# Fitting a nanobody to a helical site on an integrase

How does a binder settle against a surface that is part oil and part charge? This largely helical site on an integrase from Pseudomonadota mixes aliphatic and aromatic side chains with acidic and basic ones. Burying the first kind is generally favorable, while taking water from the second demands compensation.

Target: MVLNEVFGLLKSIGAVRSESEFSKDWLGRSECYLRSLRFVGTEPSISTIAVCASKLQHYGKRMCATHEHEYLGKRFLSLAEQCHAYINSTAEQTWMASL

Starting nanobody: QLQLVESGGGLVQAGGSMRLSCAASRNIMDATMGWHRQAPGKQRELVAKILLTLTDYADSVKGRFTISRDNTKNTVYLQMNSLKVEDTAVYYCAAELTYGSPPYWGQGTQVTVSS

Folding the sequences together gives this model.
């Protein structure tokens, strides 16, 4: 799942210290959001993925403006692309199922 | 609007330490925050900047200065150690909220390092 990869990256650079902090501060959800998804076996909402993608683009673009942080910036932008791919795939499954 | 207020400047002996603070009038968590300085007769130069957890420093201050941020207080700090006479300048806090837009500037705080 793309959110687990985003969490792992943010934790590795110290931007979040825990999954609870990631859920609350990065995603803007309850601190148990990711744990609840795993426990119930449900997928994240499209709006949650869209917020995540927007923040990844925000930081990624600014990081790519300097040579020292360009590598990390590209990783942020790549994860944002994965978030957008998830959104598109989920939307396709929705309208194709109604056919 | 965003207002930035610097504090903590003053007179210090060479080799000493000083901590500058920049209080923001609203949330700056997602902004690129920076410290610049301007010595008499020189152009304003970037000293340090912070974005998320990533920091960048001018070569002349690397290893001696540390930029940090307290998101709960909307405040950015510049810890200056091993100060040199060459560090004498007016120090300005800057905030870049929107990519490509001009930054917001504080009024500046004087730092004077005596030998």
């Amino acid at each position: 799942m793309v959110l687990n990869e985003v969490f792992g990256l943010l934790k590795s650079i110290g931007a979040v210290r825990s999954e609870s902090e990631f859920s609350k501060d990065w995603l803007g959800r309850s601190e148990c959001y990711l744990r609840s998804l795993r426990f119930v076996g449900t997928e994240p909402s499209i709006s949650t993925i869209a917020v995540c993608a927007s923040k990844l683009q925000h930081y990624g673009k600014r990081m790519c403006a300097t040579h020292e942080h360009e590598y990390l910036g590209k990783r942020f932008l790549s994860l944002a692309e994965q978030c957008h791919a998830y959104i598109n795939s989920t939307a396709e499954q929705t309208w194709m199922a109604s056919l | 609007q965003l207002q930035l207020v610097e504090s903590g400047g003053g007179l210090v002996q060479a080799g000493g330490s000083m901590r500058l603070s920049c209080a923001a009038s609203r949330n700056i968590m997602d902004a690129t925050m920076g410290w610049h300085r301007q010595a008499p007769g020189k152009q304003r130069e970037l000293v340090a900047k912070i974005l998320l957890t990533l920091t960048d420093y001018a070569d002349s201050v690397k290893g001696r200065f540390t930029i940090s941020r307290d998101n709960t207080k909307n405040t950015v700090y510049l810890q200056m150690n091993s100060l040199k006479v060459e560090d004498t300048a007016v120090y300005y806090c800057a905030a870049e909220l929107t990519y490509g837009s001009p930054p917001y500037w504080g009024q500046g705080t004087q730092v004077t390092v005596s030998s």

All structures and binding outcomes here are computational estimates, and none has been measured. Numbering runs sequentially along each chain rather than following an antibody scheme. Each candidate is made from, and compared with, the best design so far, called the reference.

## D56R

Binder Asp56, in CDR2, hydrogen-bonds to target His69 and sits near the like charge of Glu68. What is D56R likely to do to binding?

Prediction: Likely diminish it greatly. No reliable bound pose emerges. Arginine offers the complementary charge, but may be too long to fit.

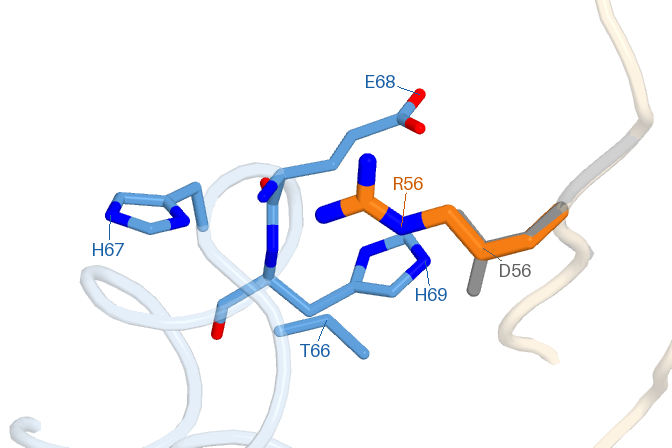
D56R laid onto the earlier design's pose, with the old side chain gray, the new one orange, and target Thr66, His67, Glu68 and His69 blue. The close-ups each come from a single predicted structure, whose polar contacts are dashed; the text goes by what most predictions agree on, which may be fewer bonds.

## D56K

Lysine puts a slimmer cation in place of that same aspartate beside target Glu68 and His69. What is your call on D56K: keep, cut or indifferent?

Prediction: Cut; modelled binding is far worse. Again the nanobody cannot be placed with confidence, suggesting that long positive side chains do not suit this spot.

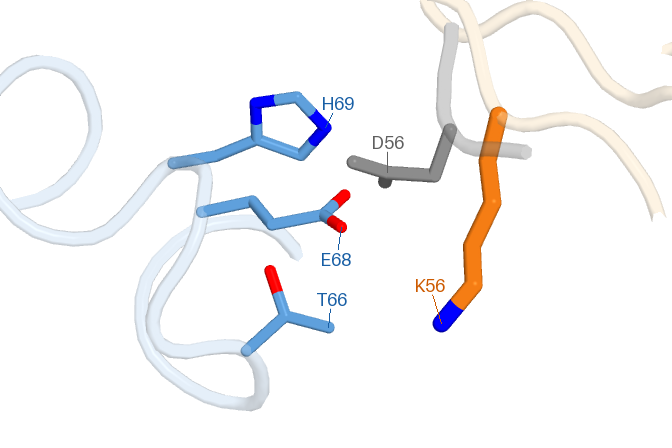
D56K beside target Thr66, Glu68 and His69.

## L51I

Binder Leu51, in CDR2, rests against target Tyr59 and Arg62. If the reference acquires L51I, which way does binding move?

Prediction: Probably nowhere. Isoleucine meets target Arg62 and Met63, apparently trading one nonpolar contact for a comparable one. Leucine stays.

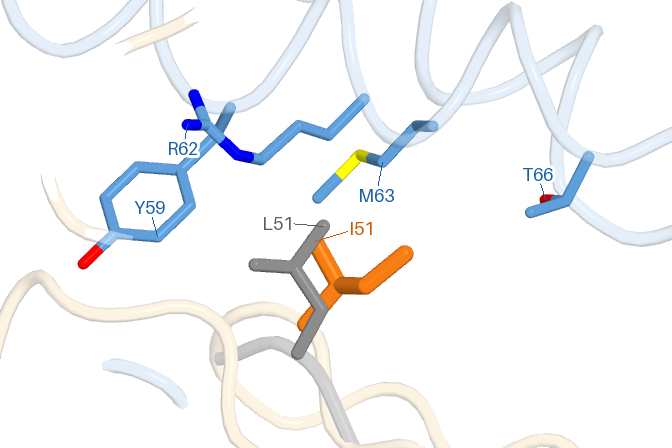
L51I with target Tyr59, Arg62, Met63 and Thr66.

## D56T

Binder Asp56 still bonds to target His69, close to acidic Glu68. Does D56T, small and neutral, leave binding intact?

Prediction: Yes, and computed binding improves, so this becomes the reference. Threonine hydrogen-bonds to both target Glu68 and His69, and binder Thr55 gains a backbone hydrogen bond with that histidine. A compact hydroxyl plausibly turns a repelling neighbor into a partner.

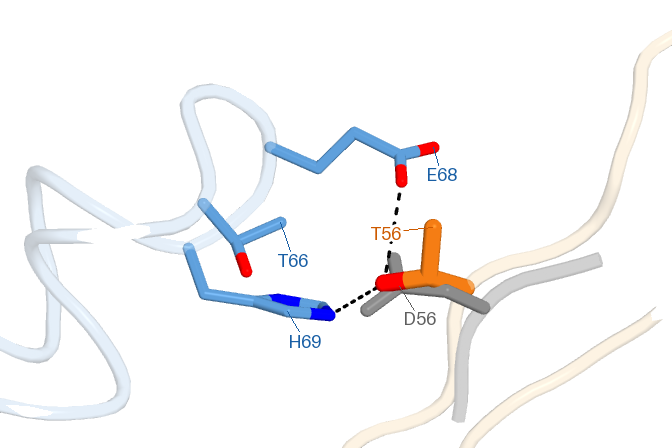
D56T beside target Thr66, Glu68 and His69.

## Y99N

Binder Tyr99, in CDR3, lies against target Arg62 and Ala65. Is the Y99N candidate likely to gain or lose affinity?

Prediction: Likely neither, and the reference stands. Asparagine finds no lasting contact, while binder Met29 gains a backbone hydrogen bond with target Tyr59. The lost ring may have contributed little.

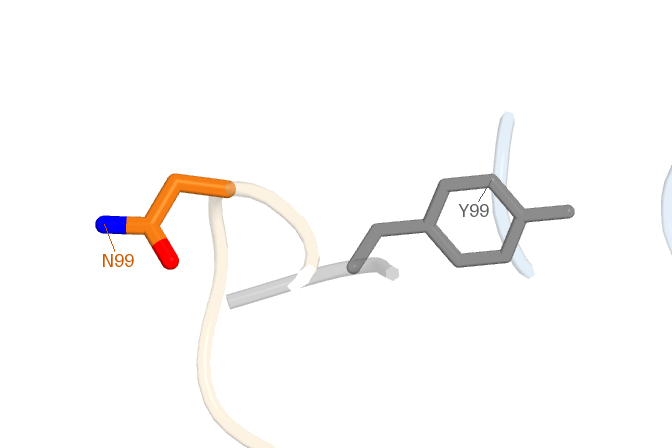
Y99N with the old binder laid onto the new pose and no target residue near enough to draw.

## T53Y

Binder Thr53, in CDR2, hydrogen-bonds to the backbone of target Ile13 and touches Ala15. What is T53Y likely to do to binding?

Prediction: Likely weaken it severely. No convincing complex results. Tyrosine keeps a hydroxyl, but probably holds it too far out, on a ring too large to sit beside the target's backbone.

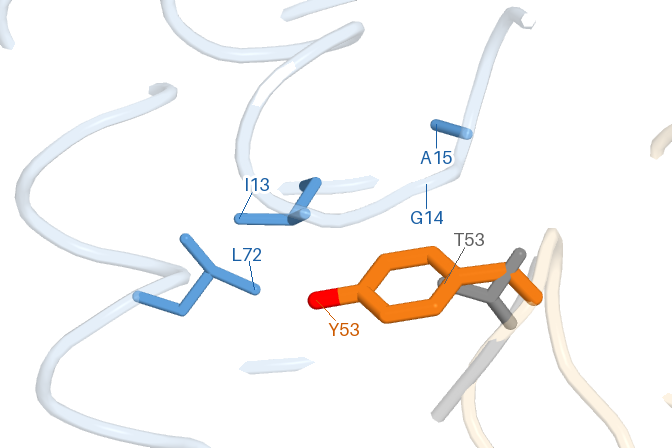
T53Y with target Ile13, Gly14, Ala15 and Leu72.

## L51V

L51V shortens the binder leucine lying against target Tyr59 and Arg62. Keep, cut or indifferent?

Prediction: Indifferent; expected binding is flat, so leucine remains. Valine contacts target Arg62 and Met63, as isoleucine does. A smaller branched hydrocarbon seems sufficient.

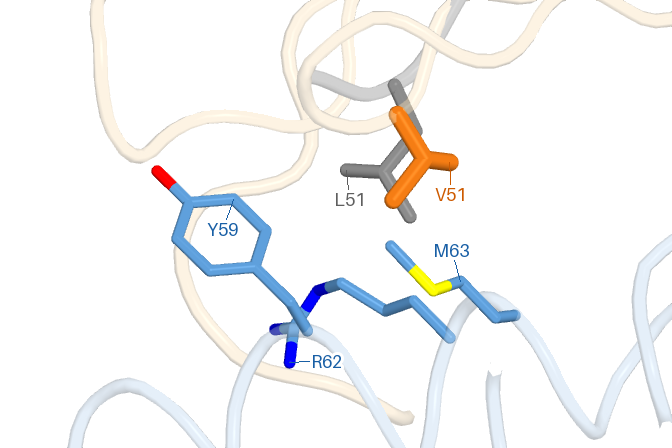
L51V with target Tyr59, Arg62 and Met63.

## L51S

Now the same leucine, against target Tyr59 and Arg62, becomes small and polar. With L51S, which direction would binding move?

Prediction: Most likely far downward. The bound arrangement becomes uncertain. Since isoleucine and valine both serve, the likely requirement is nonpolar surface, which serine largely lacks.

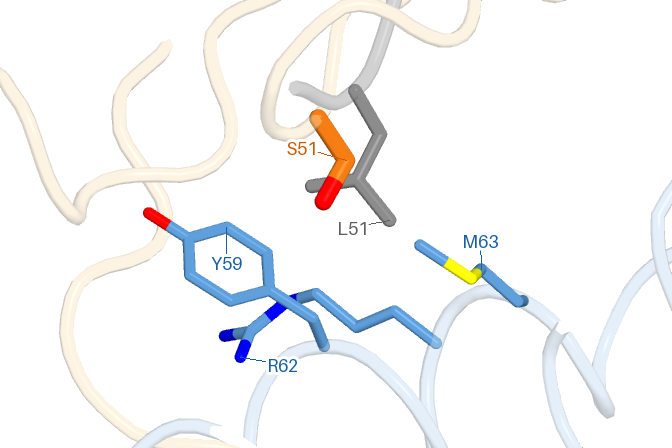
L51S with target Tyr59, Arg62 and Met63.

## L52W

Binder Leu52, in CDR2, nestles among target Ala15, Tyr59 and Phe76. Does the added bulk of L52W leave binding intact?

Prediction: Yes, modelled binding is essentially untouched, and the edit is not adopted. Tryptophan also reaches target Ile13, Trp26 and Met63, but neighboring contacts rearrange: binder Leu51, for instance, lets go of target Arg62. Gains and losses may cancel.

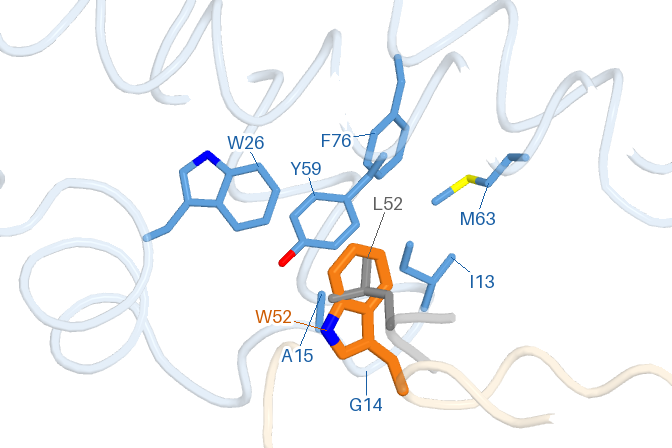
L52W among target Ile13, Ala15, Trp26, Tyr59, Met63 and Phe76.

## T32R

Binder Thr32, in CDR1, only grazes target Arg62. Should we expect T32R to gain or lose affinity?

Prediction: Likely lose it, so threonine stays. Arginine merely brushes target Arg62 and Thr66, while CDR2 loses contacts with target Ala15 and a backbone bond with His69. Bulk and like-charge repulsion may nudge the binder aside.

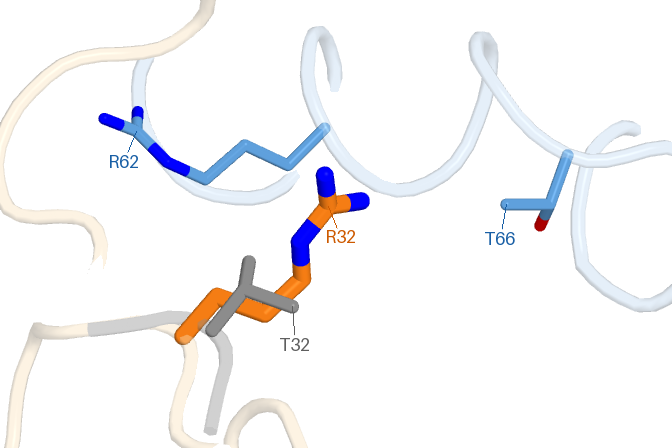
T32R near target Arg62 and Thr66.

## T53H

Return to binder Thr53, bonded to the backbone of target Ile13 and touching Ala15. What is T53H likely to do to binding?

Prediction: Likely diminish it sharply. No dependable pose appears. Histidine can hydrogen-bond, as tyrosine can, so their shared result points toward size and geometry.

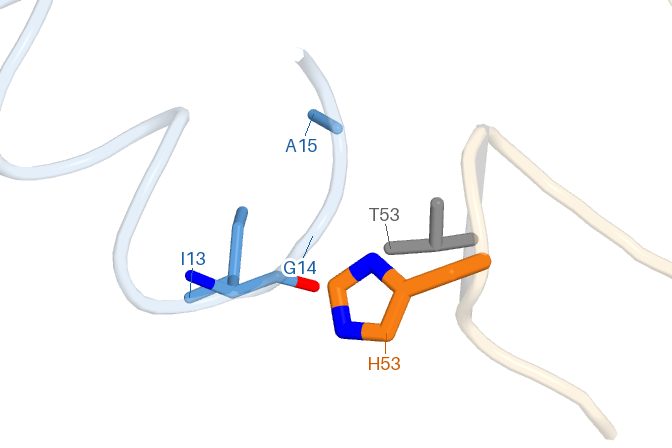
T53H beside target Ile13, Gly14 and Ala15.

## T98E

Binder Thr98, in CDR3, makes glancing contact with target Arg62. Your call on T98E: keep, cut or indifferent?

Prediction: Keep; predicted binding improves, giving a new reference. Glutamate still only skims target Arg62, while binder Leu51 gains contact with target Met63. Attraction between opposite charges is a plausible reason, though no steady salt bridge appears.

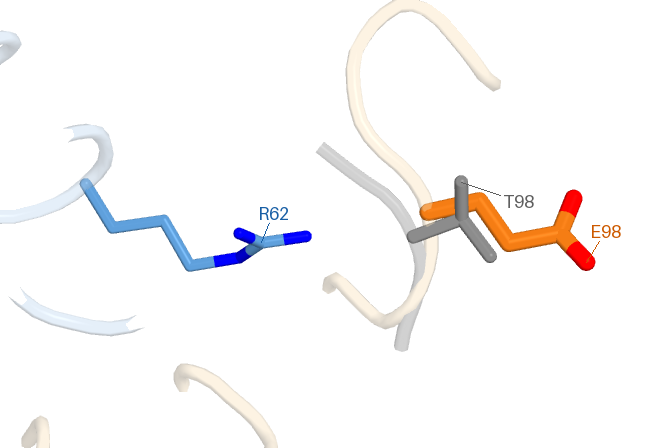
T98E near target Arg62.

## M33I

Binder Met33, in CDR1, has no persistent contact with the target. If the reference takes on M33I, where does binding go?

Prediction: Probably nowhere, and methionine is retained. Isoleucine likewise stays out of contact. Binder Lys49 gains a hydrogen bond to target Thr66, without evident benefit.

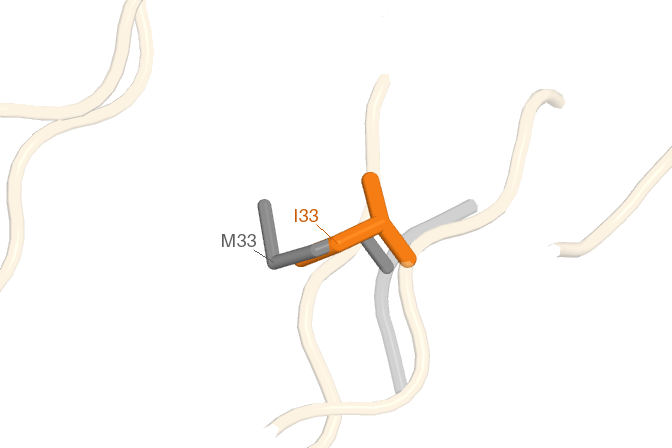
M33I, with no target residue close enough to draw.

## L54F

Binder Leu54, in CDR2, fits against target Met63, His69 and Leu72. Does L54F leave binding intact?

Prediction: No, computed binding is badly impaired. The candidate has no trustworthy pose. Phenylalanine is hydrophobic too, so its larger, rigid shape is the probable difficulty.

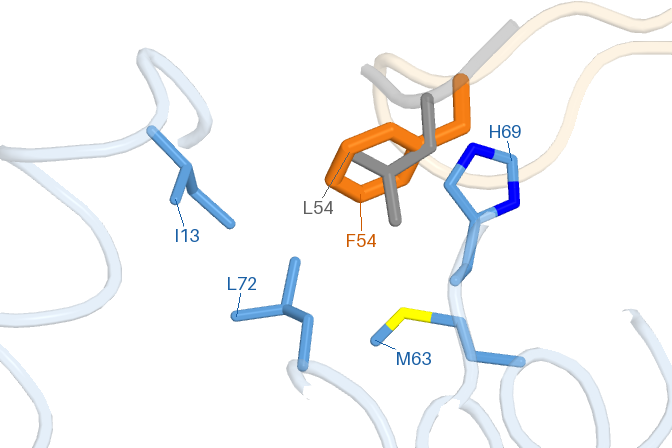
L54F among target Ile13, Met63, His69 and Leu72.

## Y99L

In the current reference, binder Tyr99 scarcely reaches target Arg62. Is Y99L likely to gain or lose affinity?

Prediction: Likely gain a great deal, and it becomes the reference. Leucine settles against target Lys61 and Arg62. Both carry their charges on long hydrocarbon stems, which leucine may fit better than a broad tyrosine or a polar asparagine.

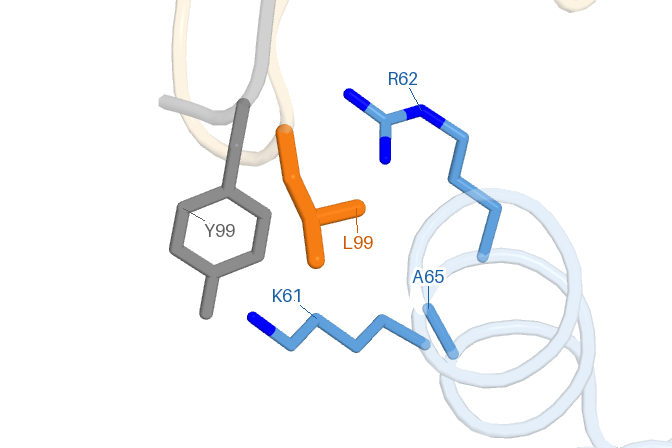
Y99L with target Lys61, Arg62 and Ala65.

## L52V

Binder Leu52 now contacts target Ala15, Trp26, Tyr59, Met63 and Phe76. What is L52V likely to do to binding?

Prediction: Likely reduce it, so leucine stays. Of those partners, valine keeps only Ala15 and Tyr59. It seems too short for a hollow that leucine and tryptophan both span.

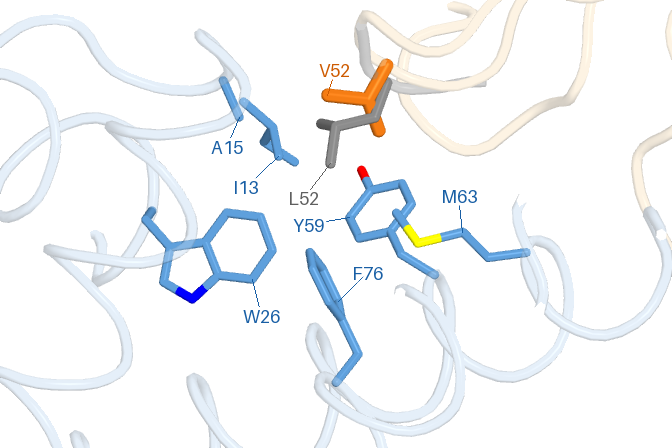
L52V among target Ile13, Ala15, Trp26, Tyr59, Met63 and Phe76.

## L97Q

Binder Leu97, in CDR3, makes a backbone hydrogen bond to target Arg62. Keep, cut or indifferent on L97Q?

Prediction: Indifferent; modelled binding is level, and the reference stands. Glutamine preserves the bond, presumably because a main-chain interaction depends little on this side chain.

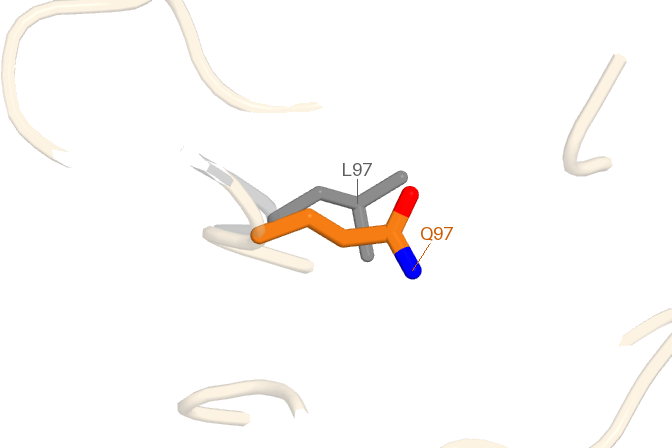
L97Q, with no target residue near enough to show.

## What does this target want from a binder?

The best design carries D56T, T98E and Y99L, and is predicted to bind far better than the start, with a confidently modelled interface.

Final nanobody: QLQLVESGGGLVQAGGSMRLSCAASRNIMDATMGWHRQAPGKQRELVAKILLTLTTYADSVKGRFTISRDNTKNTVYLQMNSLKVEDTAVYYCAAELELGSPPYWGQGTQVTVSS

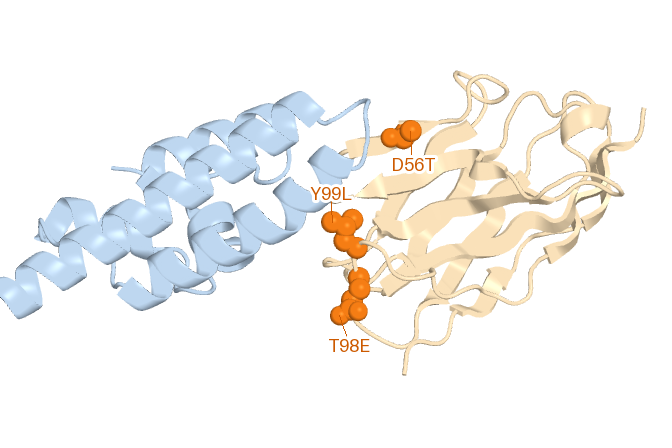
The final complex, with the target pale blue, the binder pale orange, and side chains that differ from the start as orange spheres.

The predictions favor a nonpolar core in CDR2, with binder positions 51, 52 and 54 covering the patch around target Tyr59, Met63, Leu72 and Phe76. Position 51 accepts leucine, isoleucine or valine. Position 52 appears to need leucine's reach, with nothing gained from tryptophan, and position 54 prefers leucine to phenylalanine.

Beside that core, they favor compact hydrogen-bonding residues: binder Thr53 at the backbone of target Ile13, and binder Thr56 at target Glu68 and His69. In CDR3, they favor glutamate at 98 near target Arg62, and leucine at 99 against target Lys61 and Arg62. Backbone hydrogen bonds from binder positions 29, 30, 55 and 97 complete the interface.

On the binder, the predictions argue against rings at 53 and 54, serine at 51, a shorter side chain at 52, and long cations at 32 or 56, even where an opposite charge lies close by.